# Mutating a nanobody against a Leptospira thiol-disulfide isomerase

The target is a thiol-disulfide isomerase from Leptospira, possibly a single domain of the protein. Its binding site is made mostly of loops, with neighbouring helices and a strand. The binder is a 120-residue nanobody whose variable loops are CDR1, CDR2 and CDR3.

Target sequence: MIVLDFWATWCEPCAKAVPTINEWKHSVSETDFVFRGINTDTTEPLDKIKKDMIRLNMSYPTLLDKDWKMTDFYKVEGIPCVLVFDRSGKIVYRQYGLEKEDLTGLLIRSHVWAKSDLP

Starting nanobody: QVQLQESGGGLVQPGGSLRLSCTASESLYGIYQVGWYRQISGKERELVARIRSEGGEADYSDSVKGRFTITRDNTKNTVYLQMNSLKRGDTAVYYCNAAEPSKDVMRFIWGQGTQVTVSS

Modelled complex:
């Protein structure tokens, strides 16, 4: 399973979502789930993006989507946006906005997805 | 929720100029990453130019640097794309895009597009 977190440095709701995503990541198996940020800033230098990742305590690495090719291809209509992919590359979950109250549901879903995504 | 409307597209000769306008239905105050994308027929949509609300800094794709200029007029709720030295390869549908605050989400907003055709 692959979890993508679409975010930007200017996005206050994205910053508020990070603690919940960190807890989600740490509550699931690393053999079953891979977490990656997708940064949607277009003009920010890489060193500033890295400083913001440290400031936000992001526990997962980020990829740069400077041209919005991923954002447009996956039809991301706002941020934060969480996409979950199965092993075949199919999107099985899409959520805009993320709060601490969402964590229990995400853990239940993650358990189901890990069982369903077996070869 | 904010709506974006493009205008100023049309037919122009190579070497000519056009100015595109993107007018918001509400104030641009608090609207982020206002910019222009284009879709050349048979290709994926690509970034042309973008300007952030707080910094005023602009980012341009390599194919338009030095020829296109993005500006923002908050008093008219409008973002402009001045296109100079137009080439046949600039023929595309041009879309305005922005990010609007909505509770726990920064929502991406798209206009319907305006056609620019560079032809002799």
């Amino acid at each position: 399973m692959i979890v993508l977190d679409f975010w930007a440095t200017w996005c206050e709701p994205c910053a508020k979502a990070v603690p919940t995503i960190n807890e989600w990541k740490h509550s699931v198996s690393e053999t079953d789930f891979v977490f990656r940020g997708i940064n949607t800033d277009t003009t920010e230098p890489l060193d500033k993006i890295k400083k913001d990742m440290i400031r936000l305590n992001m526990s997962y690495p980020t990829l740069l989507d400077k041209d919005w090719k991923m954002t447009d291809f996956y039809k991301v209509e706002g941020i934060p946006c969480v996409l979950v992919f199965d092993r075949s590359g199919k999107i099985v979950y899409r959520q805009y906005g993320l709060e601490k109250e969402d964590l229990t549901g995400l853990l239940i879903r993650s358990h189901v997805w890990a069982k369903s995504d077996l070869p | 929720q904010v709506q974006l409307q493009e205008s100023g597209g049309g037919l122009v000769q190579p070497g000519g100029s056009l100015r595109l306008s993107c007018t918001a239905s509400e104030s641009l105050y608090g609207i982020y990453q206002v910019g222009w994308y284009r879709q050349i027929s048979g290709k994926e949509r690509e970034l042309v130019a973008r300007i952030r609300s707080e910094g005023g800094e602009a980012d341009y794709s390599d194919s338009v640097k030095g020829r296109f200029t993005i500006t923002r007029d908050n008093t008219k709720n409008t973002v402009y794309l001045q296109m100079n030295s137009l080439k046949r390869g600039d023929t595309a549908v041009y879309y305005c895009n922005a990010a609007e605050p909505s509770k726990d989400v920064m929502r991406f907003i798209w206009g319907q597009g305006t056609q620019v055709t560079v032809s002799s």

All structures here are modelled, and every outcome is a prediction drawn from them, not a measurement. Numbering is sequential along each chain and follows no antibody scheme. Mutations are always in the nanobody, and the residues they contact belong to the target. Each variant is built on, and compared with, the best design so far, called the working design.

## D59Y and D104E

In CDR2, D59 rests on target T43. In CDR3, D104 lies against target E99, close to its like charge. What does replacing both aspartates do?

Result: The pair is expected to help, and both mutations enter the working design. Y59 packs on T42, while E104 still meets target E99 without the close approach of charges. Added ring surface, eased repulsion or both may be responsible.

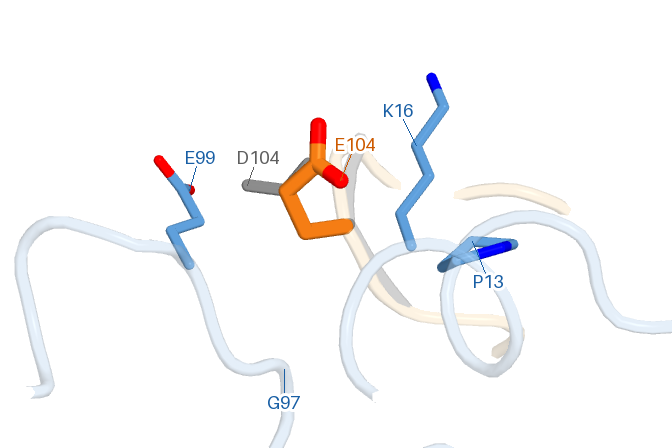
D104E near target P13, K16 and E99, with the old side chain gray, the new one orange and target residues blue. The close-ups each come from a single predicted structure, whose polar contacts are dashed; the text follows the consensus of the predictions, so the two can differ.

## Y59V and F108Y

Y59 covers target T42. F108, in CDR3, sits among target W68, V76, E77, G78 and I79, with a backbone hydrogen bond to E77. How do valine and tyrosine compare?

Result: This variant scores below the working design. V59 only grazes T43, and Y108 keeps the backbone bond but loses V76. The smaller residue at 59 or the added hydroxyl at 108 could be the cost.

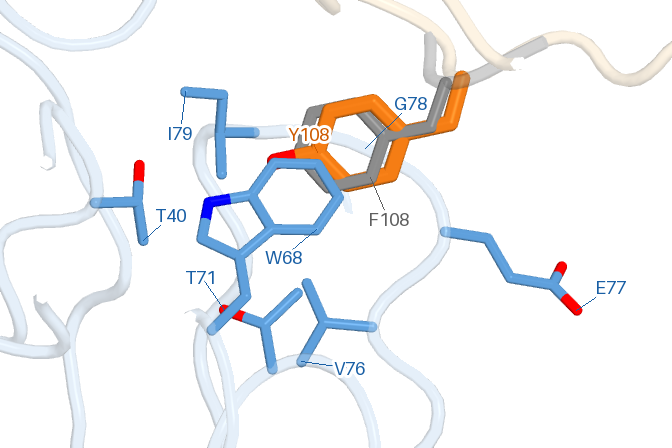
F108Y among target W68, V76, E77 and I79.

## R50K, E57Y and A58P

R50 leans on target T42 and W68, while E57 and A58 just brush T43. What follows from changing these CDR2 residues?

Result: The mutations are predicted to be tolerated, but are not kept. K50 preserves arginine's charge and packing partners, Y57 stays peripheral, and P58 has no stable contact. Little changes at the interface, which probably explains the tie.

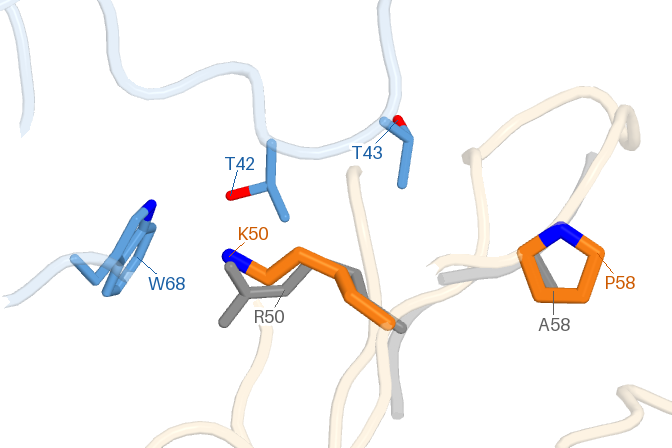
R50K and A58P beside target T42, T43 and W68.

## R52W and Y59D

R52, in CDR2, forms a salt bridge with target E44, and Y59 lies on T42. What happens with tryptophan at 52 and aspartate back at 59?

Result: The combination is predicted to destabilize the complex greatly. W52 packs on W10 instead of pairing with target E44, and D59 puts a negative charge near that glutamate. Contacts also shift elsewhere, with binder M106 losing C11. Repulsion and a bulky ring disturbing the fit are both plausible causes.

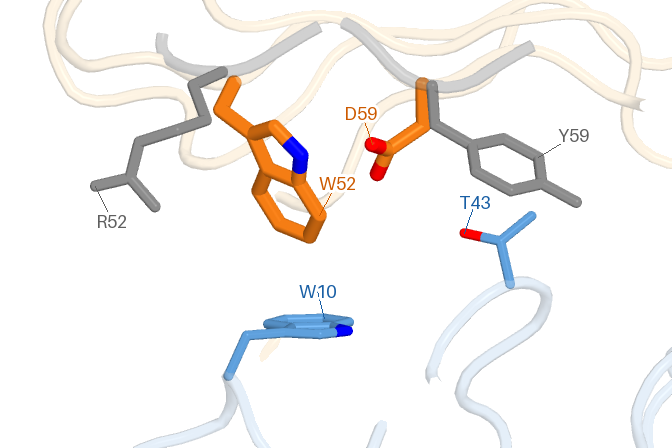
R52W and Y59D near target W10 and T43, with the old binder superimposed on the new pose.

## R50F and Y59N

R50 and Y59 both touch target T42, and R50 also reaches W68. How do phenylalanine and asparagine fare here?

Result: They are expected to reduce affinity. Both new side chains settle on T43, while binder L47 picks up T42 and binder W110 meets W68. These contacts apparently fail to make up for removing the long, basic side chain, the tyrosine ring or both.

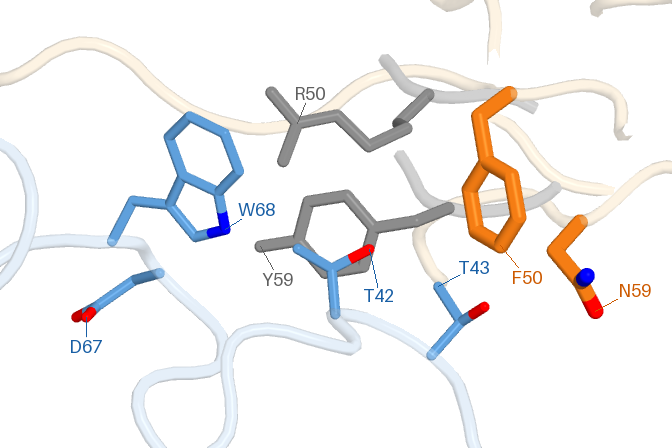
R50F and Y59N beside target T42, T43, D67 and W68.

## E57S

E57 makes only glancing contact with target T43. What does a small, uncharged serine do in its place?

Result: Predicted binding is essentially unchanged, and the working design stays. S57 skims T43 just as glutamate does, suggesting that neither length nor charge matters much at this edge.

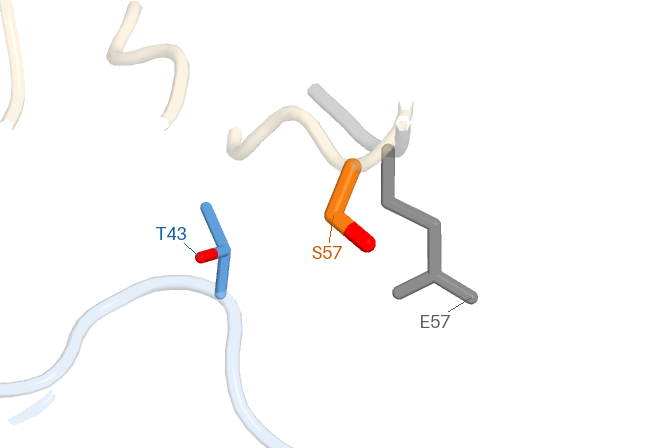
E57S next to target T43.

## R107I and F108Y

R107, in CDR3, lightly touches target E77 and G78, while F108 packs between W68 and the V76 to I79 loop. What is the effect of isoleucine and tyrosine?

Result: The pair is expected to hurt. Both residues keep their predecessors' partners, so the contacts do not explain the drop. F108Y has now appeared in two weaker variants, hinting that its hydroxyl is unwelcome, though it is not tested alone.

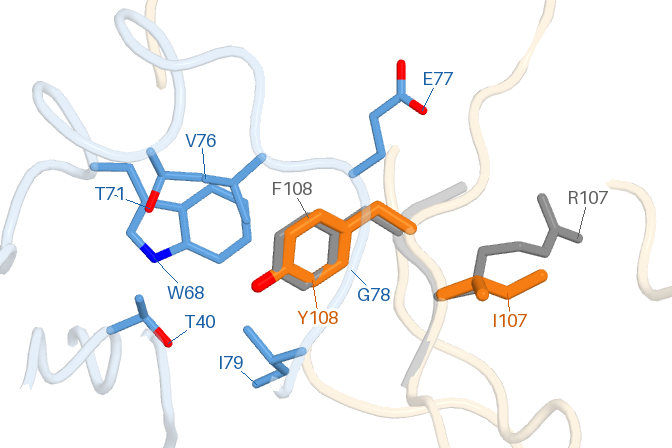
F108Y and R107I with target W68 and the V76 to I79 loop.

## Q33A and R107W

Q33, in CDR1, packs on target W10 and hydrogen-bonds to it. R107 skirts E77 and G78. What comes of shrinking one and making the other aromatic?

Result: The variant scores level with the working design and is set aside. A33 still touches W10 without the hydrogen bond, and W107 lies against E77 and Y96. A loss and a gain may cancel, or both may be minor.

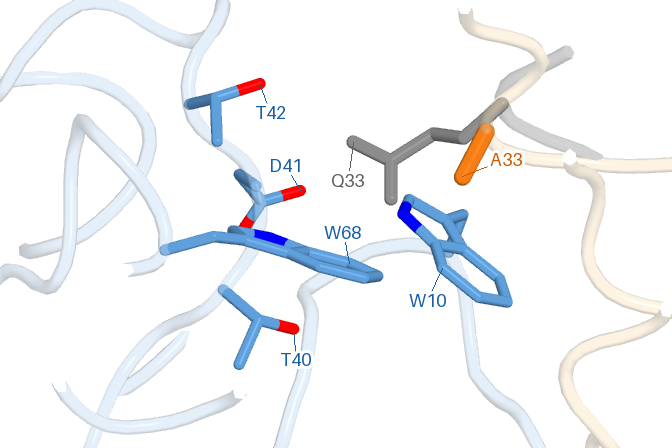
Q33A near target W10, T40, T42 and W68.

## Q33F, R52Y and M106L

Q33 bonds to target W10, and R52 pairs with target E44. M106, in CDR3, covers W10, C11 and P13 and makes a backbone hydrogen bond to I79. How do two rings and a leucine perform?

Result: Together they are predicted to be severely damaging. F33 touches W10 and W68, and Y52 packs on W10 and bonds to T42, but the original polar links are gone. L106 keeps its backbone bond yet loses P13. Crowding around W10 or the poorer reach of branched leucine may outweigh the new contacts.

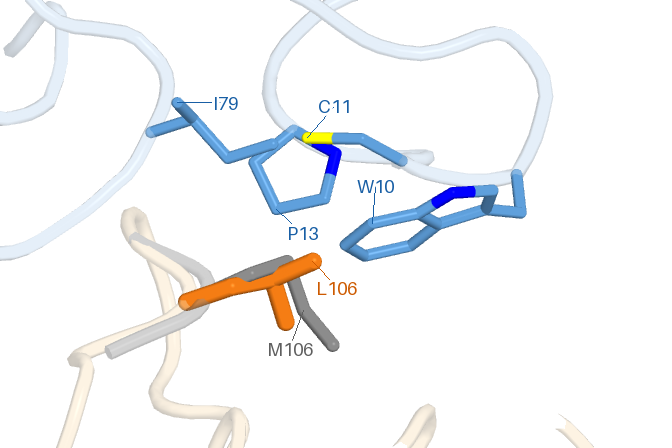
M106L beside target W10, C11, P13 and I79.

## R50N, V105T and R107H

R50 contacts target T42 and W68, V105 in CDR3 packs on G78 and Y96, and R107 is marginally near E77 and G78. What do these polar replacements bring?

Result: A sharp fall in affinity is expected. N50 hydrogen-bonds to T42 and H107 to the E77 backbone, but N50 misses W68, T105 loses G78, and binder Q33 stops packing on W10. Hydrogen bonds that could also be made with water may be poor payment for lost packing.

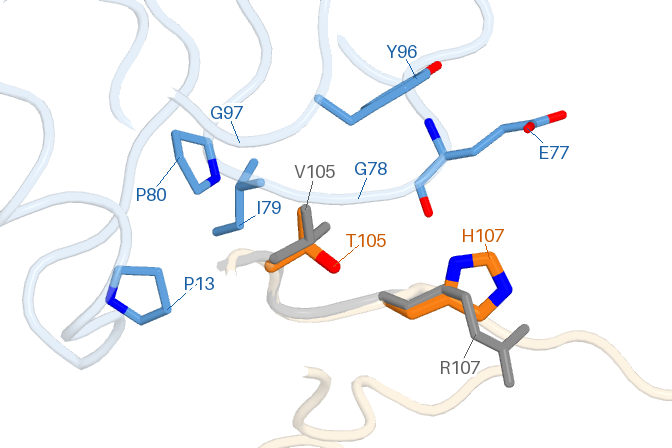
V105T and R107H near target E77, G78 and Y96.

## Y32M and M106L

Y32, in CDR1, lies on target W10, and M106 spans W10, C11 and P13. How do methionine at 32 and leucine at 106 compare?

Result: This variant scores far below the working design. M32 still meets W10, but has no flat ring to offer it, and L106 again falls short of P13. Either change could weaken the packing around these neighbouring residues.

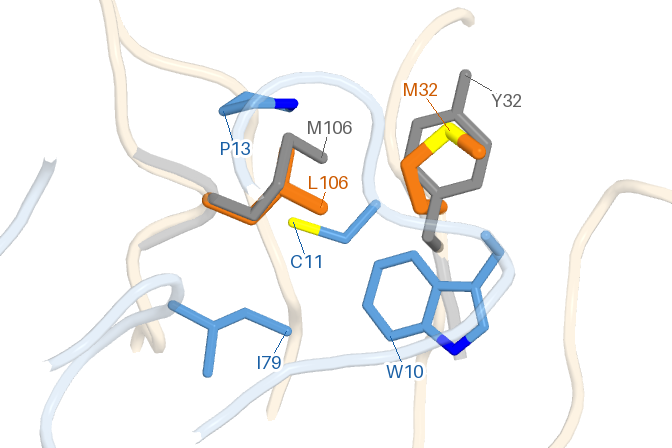
M106L and Y32M beside target W10, C11 and P13.

## F108E

F108 is surrounded by target W68 and V76 to I79, and its backbone bonds to E77. What does glutamate do here?

Result: On its own, this mutation is predicted to destabilize the complex severely. No reliable bound arrangement emerges, so new contacts cannot be assigned. The likely problem is exchanging a nonpolar ring for a charge in a largely hydrophobic spot beside acidic E77.

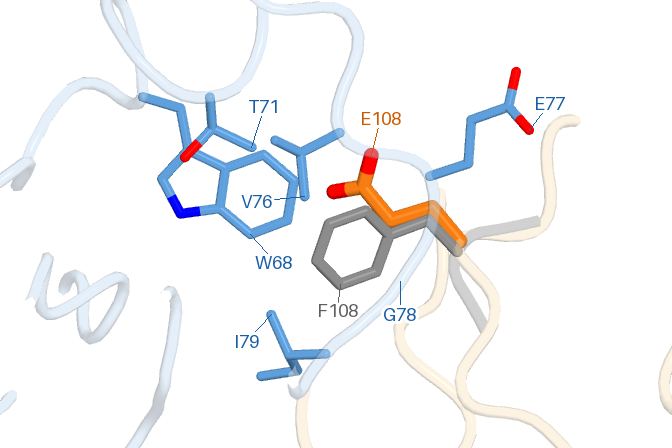
F108E near target W68, E77 and I79, with the variant superimposed on the earlier design's pose.

## Y59Q, R107Y and F108K

Y59 rests on target T42, R107 grazes E77 and G78, and F108 nestles between W68 and I79. What happens when a set of mutations includes a positive charge at 108?

Result: The set is expected to hurt badly, and the model cannot place the nanobody with confidence. Given the glutamate result, lysine is the main suspect: this spot probably disfavors either charge. The other two mutations may contribute.

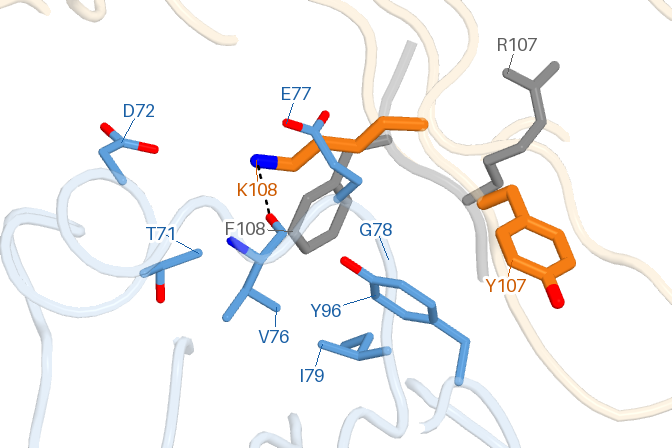
F108K and R107Y with target D72, E77, I79 and Y96.

## Y32F, R52D and N97I

Y32 packs on target W10, R52 makes its salt bridge to target E44, and N97 in CDR3 barely reaches W68. What is the outcome of these replacements, one a charge reversal?

Result: They are predicted to be tolerated and are not carried forward. F32 keeps a ring on W10, I97 remains marginal, and D52 only brushes T43. The salt bridge therefore seems dispensable, unless another change compensates. This points to bulk or accompanying mutations as the trouble in the variants with rings at 52.

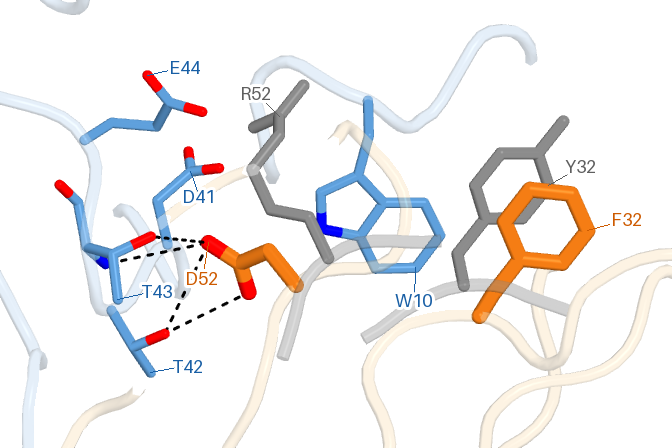
R52D and Y32F near target W10, T43 and E44.

## P101L, M106F and R107W

In CDR3, P101 has no lasting target contact, M106 covers W10, C11 and P13, and R107 skims E77 and G78. How do these more hydrophobic residues fare?

Result: They are expected to enhance affinity, and all join the working design. F106 retains methionine's partners, including P13, and the backbone bond to I79. W107 packs on E77 and Y96, and L101 just reaches P13. Broader aromatic surfaces may explain the gain, though no mutation is isolated and R107W gave no net benefit alongside Q33A.

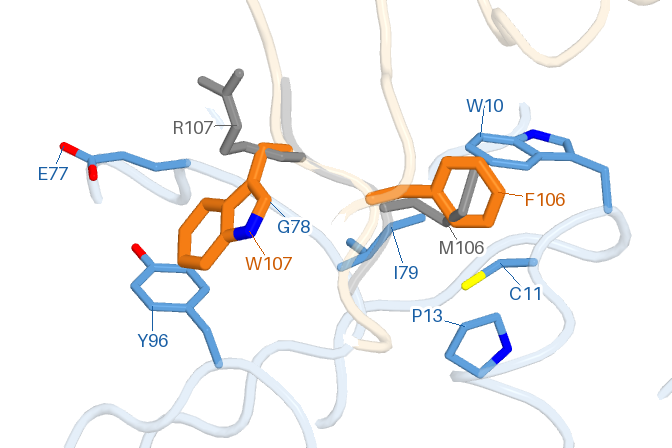
M106F and R107W against target W10, C11, P13, E77 and Y96.

## A99I

The nanobody's A99, in CDR3, has only slight contact with target W10. What does a larger, branched side chain do?

Result: The mutation is predicted to be advantageous and becomes part of the working design. I99 packs on W10, probably filling space that alanine leaves open. Other contacts adjust: binder R50 leaves W68 and hydrogen-bonds to T43, Y59 packs on T43, and binder E44 meets K69. Binder Q33 and L47 lose their packing on W10 and D67, respectively.

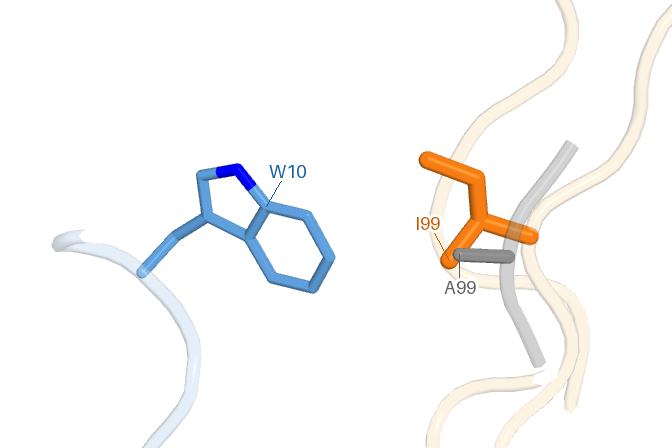
A99I beside target W10.

## Y32L, Y59R and F106L

Y32 lies on target W10, Y59 on T43, and F106 across W10, C11 and P13. What follows from replacing all these rings?

Result: Affinity is expected to drop steeply. L32 keeps W10, R59 hardly touches T43, and L106 packs on W10, C11 and I79 but again misses P13. Binder E104 trades P13 for a salt bridge with K16, which apparently cannot offset the lost aromatic packing.

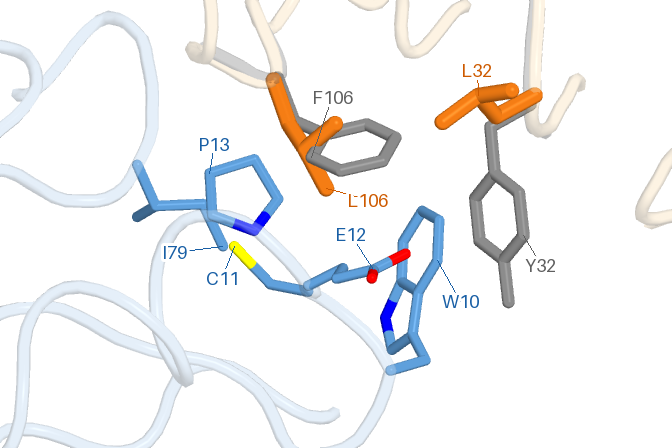
F106L and Y32L near target W10, C11, P13 and I79.

## Y32R and I99L

Binder Y32 and I99 both press on target W10. How do arginine and leucine serve at these positions?

Result: The pair is predicted to be highly damaging. Both still touch W10, and binder R50 and E104 gain polar links to T42 and K16, so the contacts alone do not account for it. W10 may prefer an uncharged ring at 32, the branching of isoleucine at 99, or both.

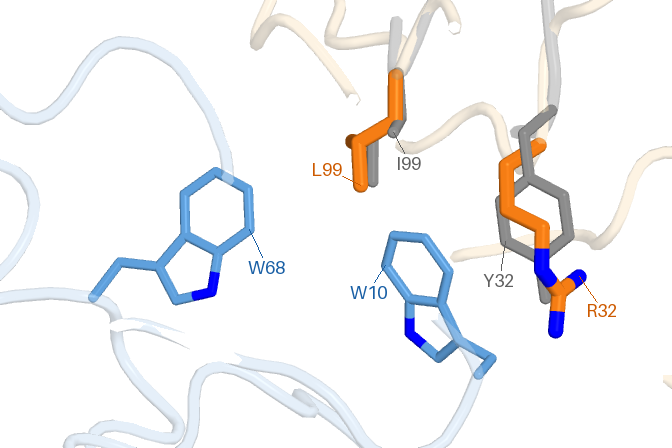
I99L and Y32R with target W10 and W68.

## N97R, V105A and F108Y

N97 grazes target W68, V105 packs on G78 and Y96, and F108 touches W68, T71 and E77 to I79. What do these CDR3 mutations do together?

Result: The variant scores far below the working design. R97 gains packing on W68, but binder W110 loses it, and binder E104 leaves P13. A105 only skims I79, P80 and G97, while Y108 loses T71. Removing valine's bulk probably adds to any cost of the hydroxyl at 108.

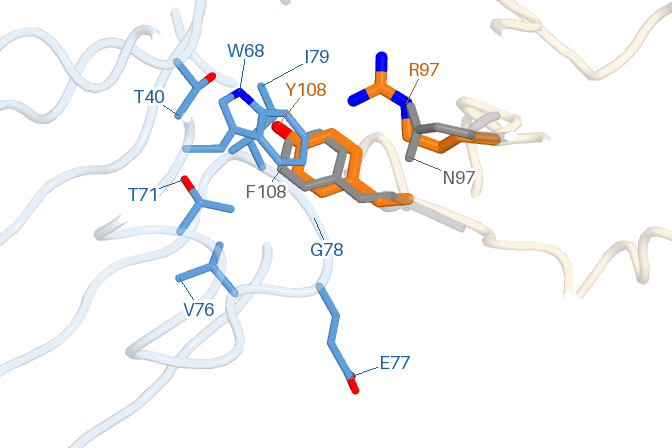
F108Y and N97R near target W68, T71, E77 and I79.

## The final design and what the target favors

The best design overall carries D59Y, A99I, P101L, D104E, M106F and R107W. It scores far above the starting nanobody, and its interface is predicted with confidence.

Final nanobody: QVQLQESGGGLVQPGGSLRLSCTASESLYGIYQVGWYRQISGKERELVARIRSEGGEAYYSDSVKGRFTITRDNTKNTVYLQMNSLKRGDTAVYYCNAIELSKEVFWFIWGQGTQVTVSS

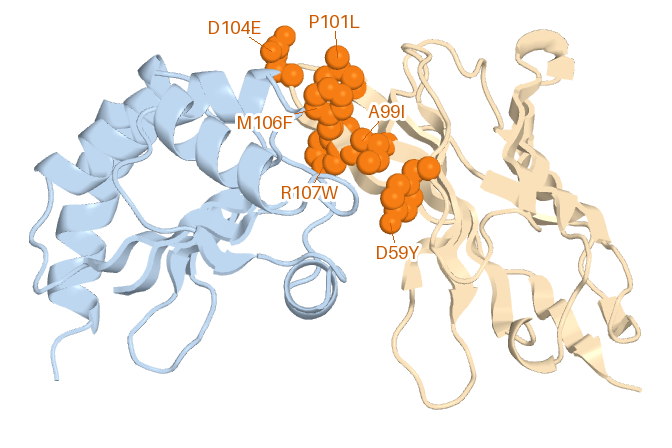
The whole final complex, with the target pale blue, the binder pale orange and side chains that differ from the start as orange spheres.

The predictions favor an interface carried by hydrophobic CDR3 side chains, with backbone hydrogen bonds from binder 106 and 108 to target I79 and E77. Position 108 wants phenylalanine, between target W68 and the loop ending at I79. Position 106 wants a residue that spans target W10, C11 and P13, as phenylalanine and methionine do. Target W10 also favors isoleucine over alanine at binder 99 and appears to prefer a ring at 32. Valine at 105 and tryptophan at 107 suit the surface around target Y96.

In CDR2, the predictions lean toward tyrosine at 59 and a long, basic residue at 50, facing target T42 and T43. Position 57 is permissive, and the salt bridge from 52 may be optional.

Above all, the predictions argue against a charge at 108. On weaker evidence, because these mutations always come with others, they also disfavor tyrosine at 108, leucine at 106, nonaromatic residues at 32, bulky rings at 52, and smaller or more polar residues at 105. Extra hydrogen bonds and salt bridges do not appear to compensate for poorer packing on this target.